# Side-chain replacements in a minibinder against a DUF402 protein

The target is the DUF402 domain-containing protein from Ferroacidibacillus organovorans.

Target sequence: MPEGRVYAERCKMDGWLRAATDEPDGSWQLVSRKFDGAVHRIWSHALPSLWQGAARDAPDYVFLIPAQTRVVERNGESWVRPYPVLACFECRSLVQSMVLLQPEGPQFYCNAYTDLRVDDEHKTISFVDMDLDVFVDREGKIELLDRGEFALHARRHSYPIELCRQIEIDIKKTIKDVKQRRGAFSLLT

Starting binder sequence: MDRRRREDPFEERIREARRLADRLSGDAGRFFRIALDALSRAGYDEFTNRVLERIARRIRRRARR

Predicted structure:
């Protein structure tokens, strides 16, 4: 791995999360960037989850994106959703899940990512969007998206080979988790 | 602001759903409680109410097994 930090350094994130949830007035933004560092999307309001469960050696990170949170796209356009969204990051996965808590039932956008970071000074949680997405509809049907874009960007931006290999592994694991209703997919019928 | 919370049926329904979700173990219990926390923080409106109705129904169905 070109950055040997894909799963390493999560202790720093865990320490920050505990401190941030002890400070209840904090409002953060969630930012996705592309591999070249350019801002991709900004969720203007994100709340660290106070829920930590009993799993100490591999805690999940969940950020609550409230309903009506303004989302800003790279082109400057913005929109809101009338329902809350959970931004879920699993400790040992390069796939994060956006859980759309809709009245008709949940839908999921699961994005390949890397480099989850916290910036205390600017109250920003950021990650790098790695193009590849899995969509899961309310029935649990799975659609793999943007595989062509992933291949193109991997070539153009010289994605590290080990990173791409691990992303493919974690995408397959996510698909298995959907079928088994594990993790956030336990919200499916 | 404070007077709006003294009779908040939305929060009461969340508390009821939370009590049932506490009976569930594993990922389901965990994520239903996370979802209920999100609804509580979002507060009442037409959409969050409909989301709560669906989540509460799912929790009740799970708790009966």
């Amino acid at each position: 791995m070109p950055e040997g930090r894909v799963y390493a350094e999560r202790c720093k994130m865990d320490g920050w999360l505990r401190a941030a949830t002890d400070e209840p007035d904090g409002s953060w933004q969630l930012v996705s960037r592309k591999f070249d560092g350019a801002v991709h999307r900004i969720w203007s309001h994100a709340l660290p989850s106070l829920w930590q469960g009993a799993a100490r050696d591999a805690p999940d990170y969940v950020f609550l994106i409230p309903a009506q949170t303004r989302v800003v796209e790279r082109n400057g356009e913005s929109w809101v959703r009338p329902y809350p969204v959970l931004a879920c990051f699993e400790c040992r996965s390069l796939v994060q899940s956006m859980v759309l808590l809709q009245p008709e039932g949940p839908q999921f956008y699961c994005n390949a990512y890397t480099d989850l970071r916290v910036d205390d000074e600017h109250k920003t949680i950021s990650f790098v969007d790695m193009d590849l997405d899995v969509f899961v509809d309310r029935e649990g049907k799975i659609e793999l998206l943007d595989r062509g874009e992933f291949a193109l960007h991997a070539r153009r931006h010289s994605y590290p080979i080990e990173l791409c290999r691990q992303i493919e592994i974690d995408i397959k694991k996510t698909i298995k988790d959907v079928k088994q209703r594990r993790g956030a997919f336990s919200l499916l019928t | 602001m404070d007077r709006r919370r003294r009779e908040d049926p939305f929060e009461e329904r969340i508390r009821e759903a939370r009590r049932l979700a506490d009976r569930l173990s594993g990922d389901a219990g965990r994520f239903f409680r996370i979802a209920l926390d999100a609804l509580s923080r979002a507060g009442y409106d037409e959409f969050t109410n409909r989301v709560l109705e669906r989540i509460a129904r799912r929790i009740r169905r799970r708790a009966r097994r």

All structures and binding effects described here are predicted by computation, and none has been measured.

## 1. A38F

With the starting binder as the reference, what does A38F do in its second helix?

The replacement is expected to hurt. Ala38 rests against the target's Leu64, whereas the phenylalanine variant has no reliably predicted binding position. A ring may be too large for the space the methyl group occupies. The reference keeps Ala38.

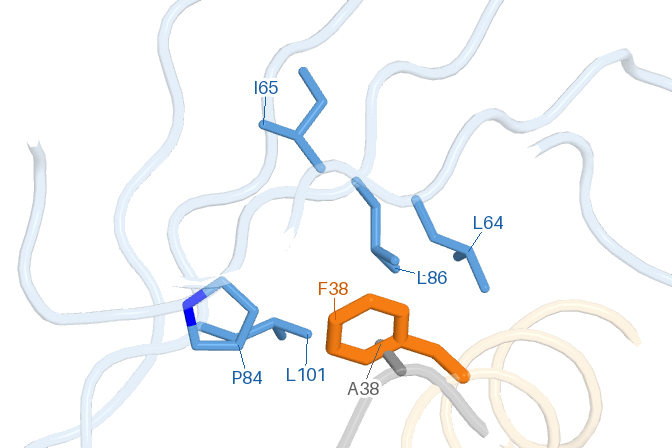
A38F beside target Leu64, Pro84 and Leu86, with the old side chain gray, the new one orange and target residues blue. These views use one predicted model apiece and draw its polar contacts as dashes; only those that persist from model to model count as bonds in the text.

## 2. A35R

How does the binder fare with A35R, one turn earlier in that helix?

The modelled interaction gets much weaker. Ala35 has no consistent contact with the target, and with arginine the complex becomes uncertain. A long, charged side chain plausibly fits poorly beside the target's nearby leucines. The variant is dropped.

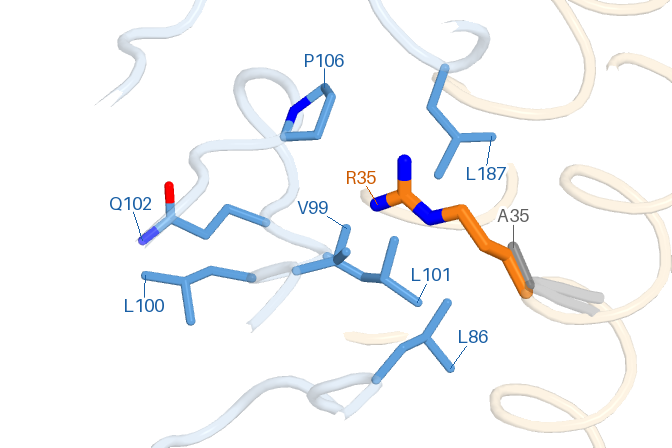
A35R laid onto the earlier design's pose, near target Leu86, Leu101 and Leu187.

## 3. V51L

What follows from V51L in the binder's third helix?

This is expected to hurt binding. Val51 lies against the target's Leu101, Gln102 and Pro103, but the leucine variant cannot be placed with confidence. Both residues are hydrophobic, so shape may matter: leucine branches one carbon farther from the backbone. Valine stays.

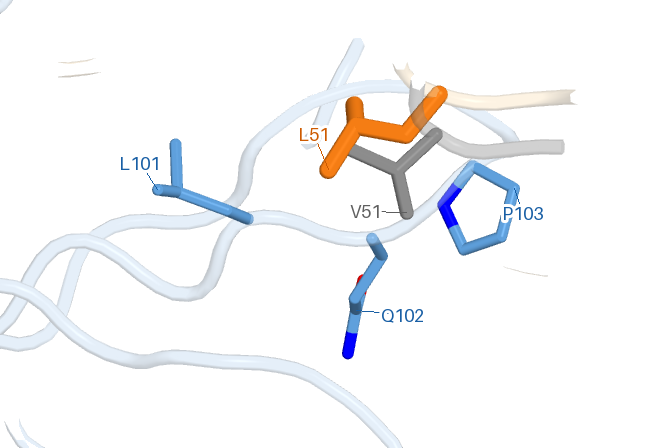
V51L with target Leu101, Gln102 and Pro103.

## 4. A28I

What is the effect of A28I in the binder's second helix?

The modelled interaction weakens. Ala28 only grazes the target's Ser186, and isoleucine leaves the binding arrangement unclear. Crowding is possible, though so faint a contact does not explain the result. The reference is unchanged.

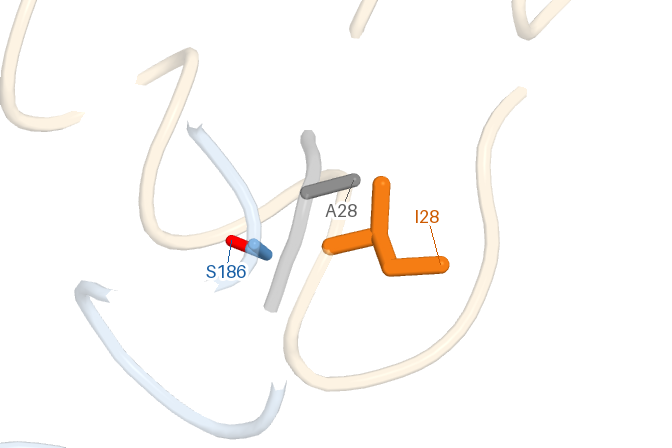
A28I next to target Ser186.

## 5. R41K

Does it matter if R41K swaps one positive residue for another in the second helix?

It is expected to make little difference. Arg41 donates a hydrogen bond to the backbone of the target's Pro48, while lysine instead leans on target Leu64. The binder's Asp27 also picks up contact with target Arg182. These changes may offset each other, and arginine is retained.

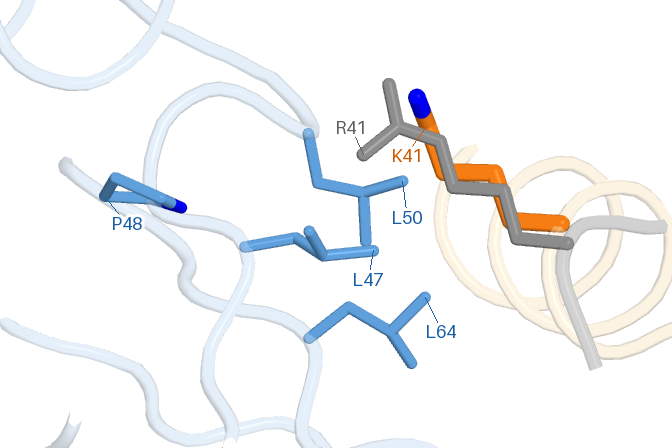
R41K among target Leu47, Pro48 and Leu64.

## 6. A38Y

What happens when A38Y puts tyrosine at binder position 38?

The modelled interaction gets weaker. Alanine's fit against target Leu64 gives way to an uncertain complex, as it does with phenylalanine. The two results suggest little room for an aromatic ring, with or without a hydroxyl. Ala38 remains.

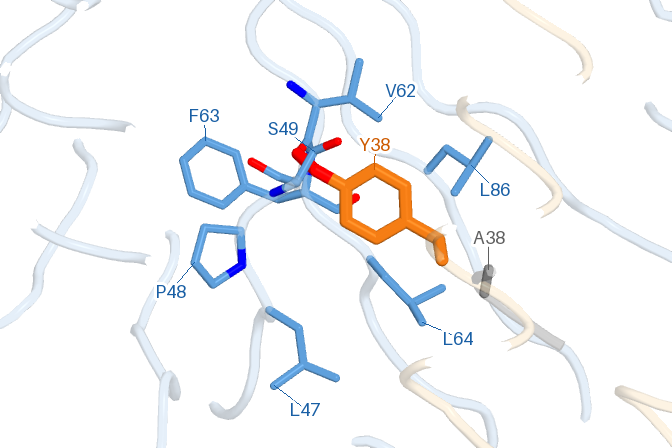
A38Y near target Leu47, Val62, Leu64 and Leu86.

## 7. R50Y

How does R50Y, in the binder's third helix, compare with the reference?

It is expected to hurt. Arg50 lies against the target's Pro103, and no dependable placement emerges for the tyrosine variant. A flexible, positive side chain may suit this spot, next to the acidic target Glu104, better than a rigid ring. The replacement is discarded.

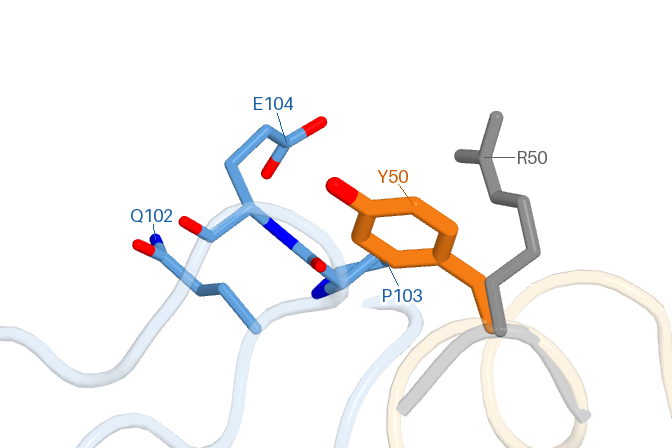
R50Y laid onto the earlier design's pose, beside target Gln102, Pro103 and Glu104.

## 8. D27Q and R30Y

What do D27Q and R30Y do together in the second helix?

The pair weakens the modelled interaction. Asp27 touches the target's Gly183 and hydrogen-bonds to its backbone, while its own backbone bonds to target Ser186. Arg30 contacts target Trp51 and forms a salt bridge with target Asp60. With both replaced, the binder's position is in doubt. Disturbed polar contacts could be responsible, but neither replacement can be singled out, and neither is kept.

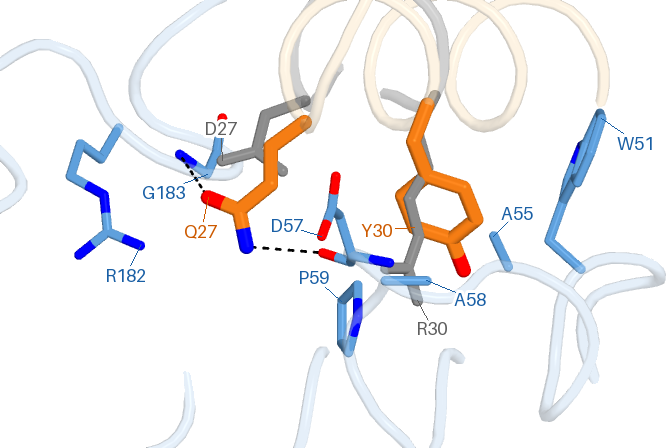
D27Q and R30Y with target Trp51, Asp57, Arg182 and Gly183.

## 9. A35V

What does A35V bring to the binder's second helix?

The modelled interaction gets stronger. Where alanine makes no lasting contact, valine reaches the target's Leu101 and Leu187. Taken with the arginine result, this suggests a small hydrophobic space that two extra methyl groups fill well. This variant becomes the reference.

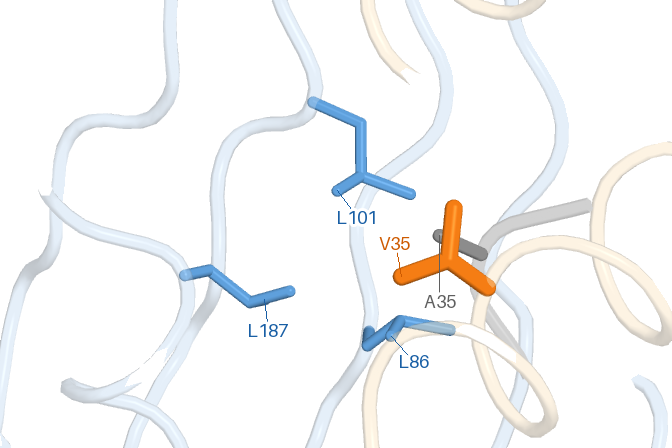
A35V among target Leu86, Leu101 and Leu187.

## 10. F47Y

What comes of adding a hydroxyl through F47Y in the third helix?

The replacement is expected to help. In the reference, Phe47 sits against the target's Pro82, Tyr83 and Pro103. Tyrosine keeps all three and adds target Pro84. Aromatic rings pack well on prolines, and the longer reach may explain the gain, since no new hydrogen bond appears. Tyr47 joins Val35 in the reference.

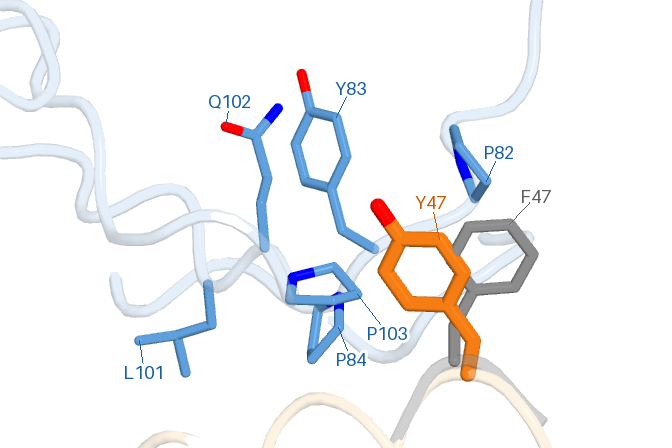
F47Y with target Pro82, Tyr83, Pro84 and Pro103.

## 11. V51I and R54W

How does the third helix respond to V51I combined with R54W?

Together they strengthen the modelled interaction. Ile51 keeps valine's contacts with target Leu101 and Gln102, and trades Pro103 for Pro84. Arg54 lies along target Glu104 and Gly105, whereas Trp54 covers Leu101, Gly105 and Pro106 and hydrogen-bonds to the backbone of Gln102.

Nearby, the binder's Arg50 gains a salt bridge with target Glu104. Its Arg58 loses a hydrogen bond to the backbone of target Leu188 but now touches Thr189.

Tryptophan offers both a broad nonpolar face and a hydrogen-bond donor, and isoleucine, unlike leucine, preserves valine's branching near the backbone. Either could contribute, so the credit belongs to the pair. Both enter the reference.

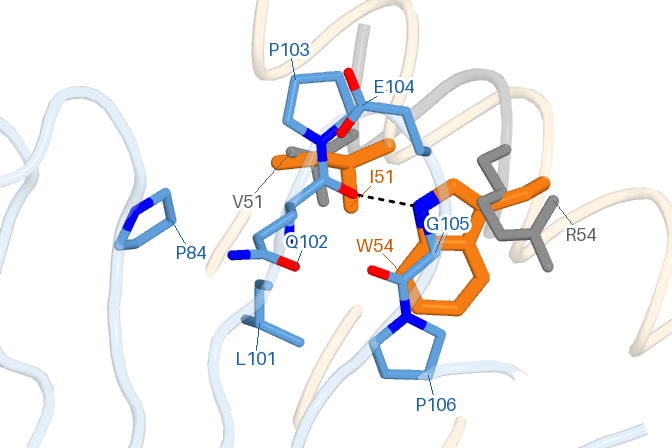
V51I and R54W with target Pro84, Leu101, Gln102, Gly105 and Pro106.

## 12. S40A and A42L

What results from making S40A and A42L in the second helix?

The combination is expected to help. Binder position 40 has no regular target contact as serine or alanine. Ala42 has none either, but Leu42 nestles against the target's Leu64, Pro66 and Pro84. Meanwhile, the binder's Ile51 loses touch with target Gln102.

The added hydrophobic packing is a plausible cause, although alanine's preference for helices could also matter, and the two are not tested separately. Both are carried into the reference.

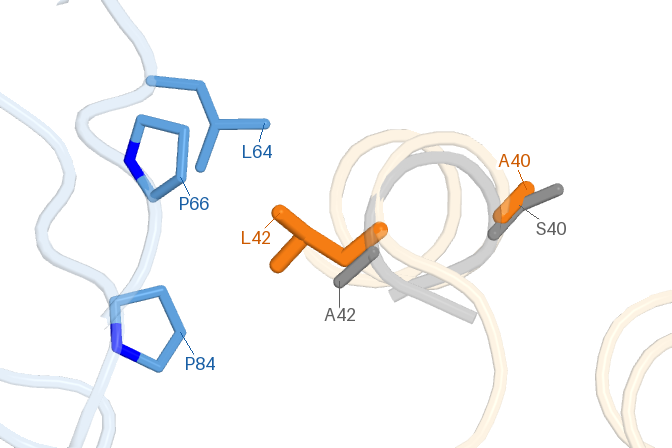
S40A and A42L, with target Leu64, Pro66 and Pro84.

## 13. R58F

What does R58F change, farther along the binder's third helix?

The modelled interaction becomes weaker. In the current reference, Arg58 hydrogen-bonds to the backbone of target Leu187 and touches Thr189. Phenylalanine lies against target Leu187, Leu188 and Thr189 but cannot donate that bond, and the binder's Trp54 loses contact with target Leu101. The new packing apparently fails to repay these losses, so Arg58 stays.

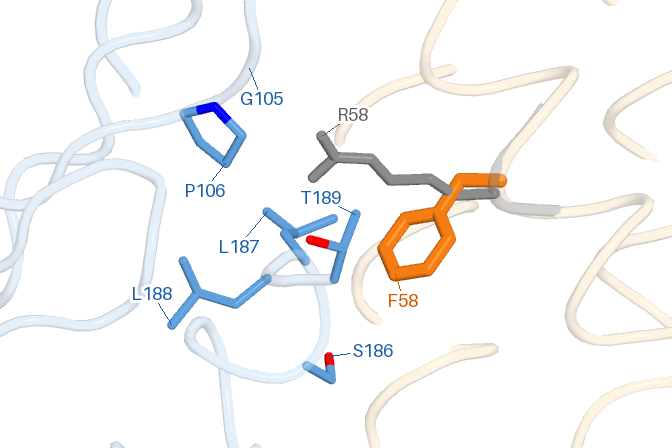
R58F beside target Leu187, Leu188 and Thr189.

## 14. R30V

How does R30V in the second helix affect binding?

The modelled interaction stays about the same. Arg30's salt bridge with target Asp60 disappears, and valine touches target Ala58 instead. The bridge therefore seems dispensable here, perhaps because water competes for both charges. The reference keeps arginine.

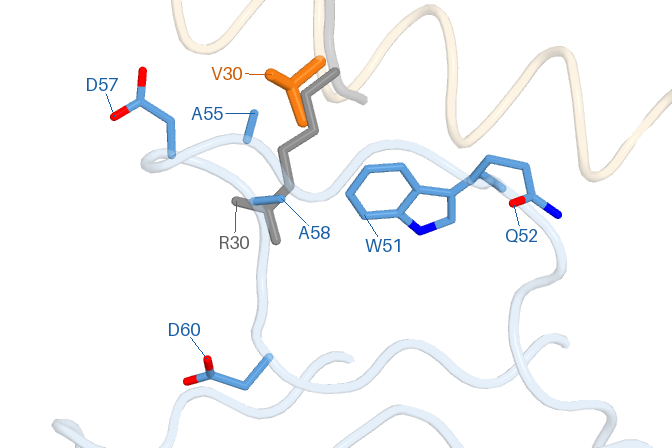
R30V near target Trp51, Ala58 and Asp60.

## 15. E11Q

What happens when E11Q removes a charge from the binder's first helix?

No appreciable effect is expected. Neither glutamate nor glutamine makes sustained contact with the target, which fits the outcome. The binder's Asp27 gains contact with target Arg182, without evident benefit. The variant is not adopted.

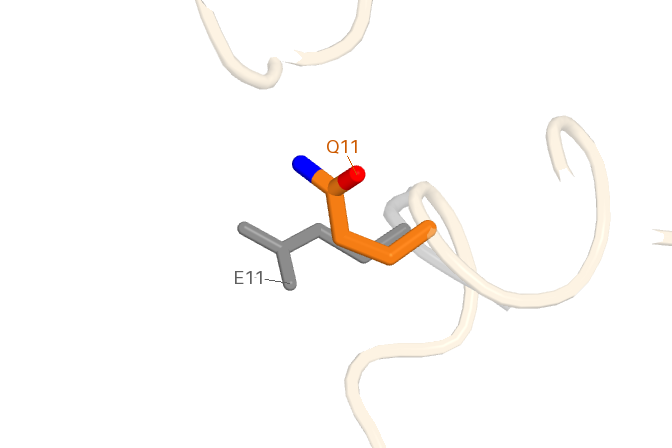
E11Q, with no target residue close enough to be drawn.

## 16. R4E and Y47E

What is the combined effect of R4E, in a binder loop, and Y47E, in the third helix?

The modelled interaction is essentially unchanged. Position 4 has no stable target contact before or after. Tyr47 packs against target Pro82, Tyr83 and Pro103, which glutamate merely brushes. The contacts do not explain why losing the ring costs so little. The strengthened interface may depend on it less, or the two replacements may compensate. Neither is kept.

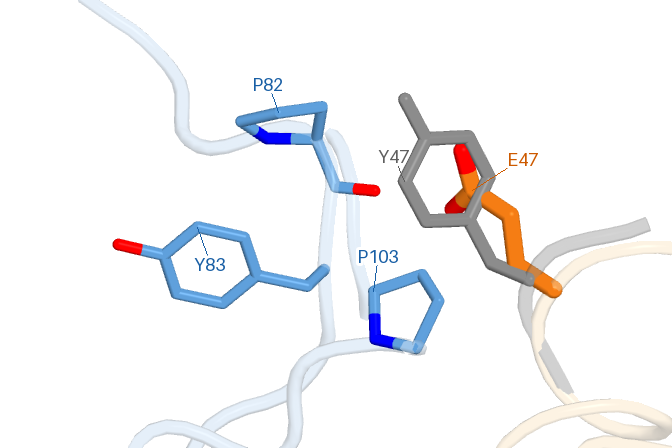
Y47E with target Pro82, Tyr83 and Pro103.

## What this target wants

The best design is the reference reached with variant 12, carrying A35V, S40A, A42L, F47Y, V51I and R54W. Its modelled interaction is much stronger than that of the starting binder, and its interface is predicted with confidence.

Final binder sequence: MDRRRREDPFEERIREARRLADRLSGDAGRFFRIVLDALARLGYDEYTNRILEWIARRIRRRARR

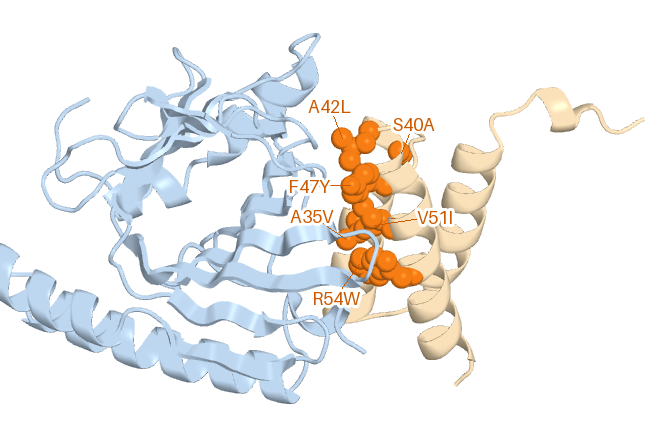
The whole final complex, with the target pale blue, the binder pale orange and side chains that differ from the start as orange spheres.

The predictions favor a hydrophobic face on the binder's second and third helices, with each side chain sized to its site. In the second helix, Phe31 and Phe32 meet target Leu187, and Ile34 meets target Val62 and Leu86, though none of these three binder residues is varied. Binder position 35 suits a compact valine against target Leu101 and Leu187, and position 38 a small alanine against Leu64. Leu42, introduced with Ala40, extends this face to target Pro66 and Pro84.

In the third helix, the predictions favor Ile51 and Trp54 as a pair around target Leu101. Tyrosine is preferred to phenylalanine at binder position 47, although the ring appears less necessary in the finished interface.

Polar contacts complete the site. The predictions support keeping the binder's Arg50 beside target Glu104 and its Arg58 on the backbone of target Leu187. Binder Asp27 and Arg62 also bond to the target's backbone, but their individual worth is untested. Binder positions 30 and 41 tolerate valine and lysine, respectively.

Replacements expected to hurt are, above all, arginine at binder position 35, then aromatic rings at 38, 50 or 58 of the kinds tried, isoleucine at 28, leucine at 51, and D27Q combined with R30Y.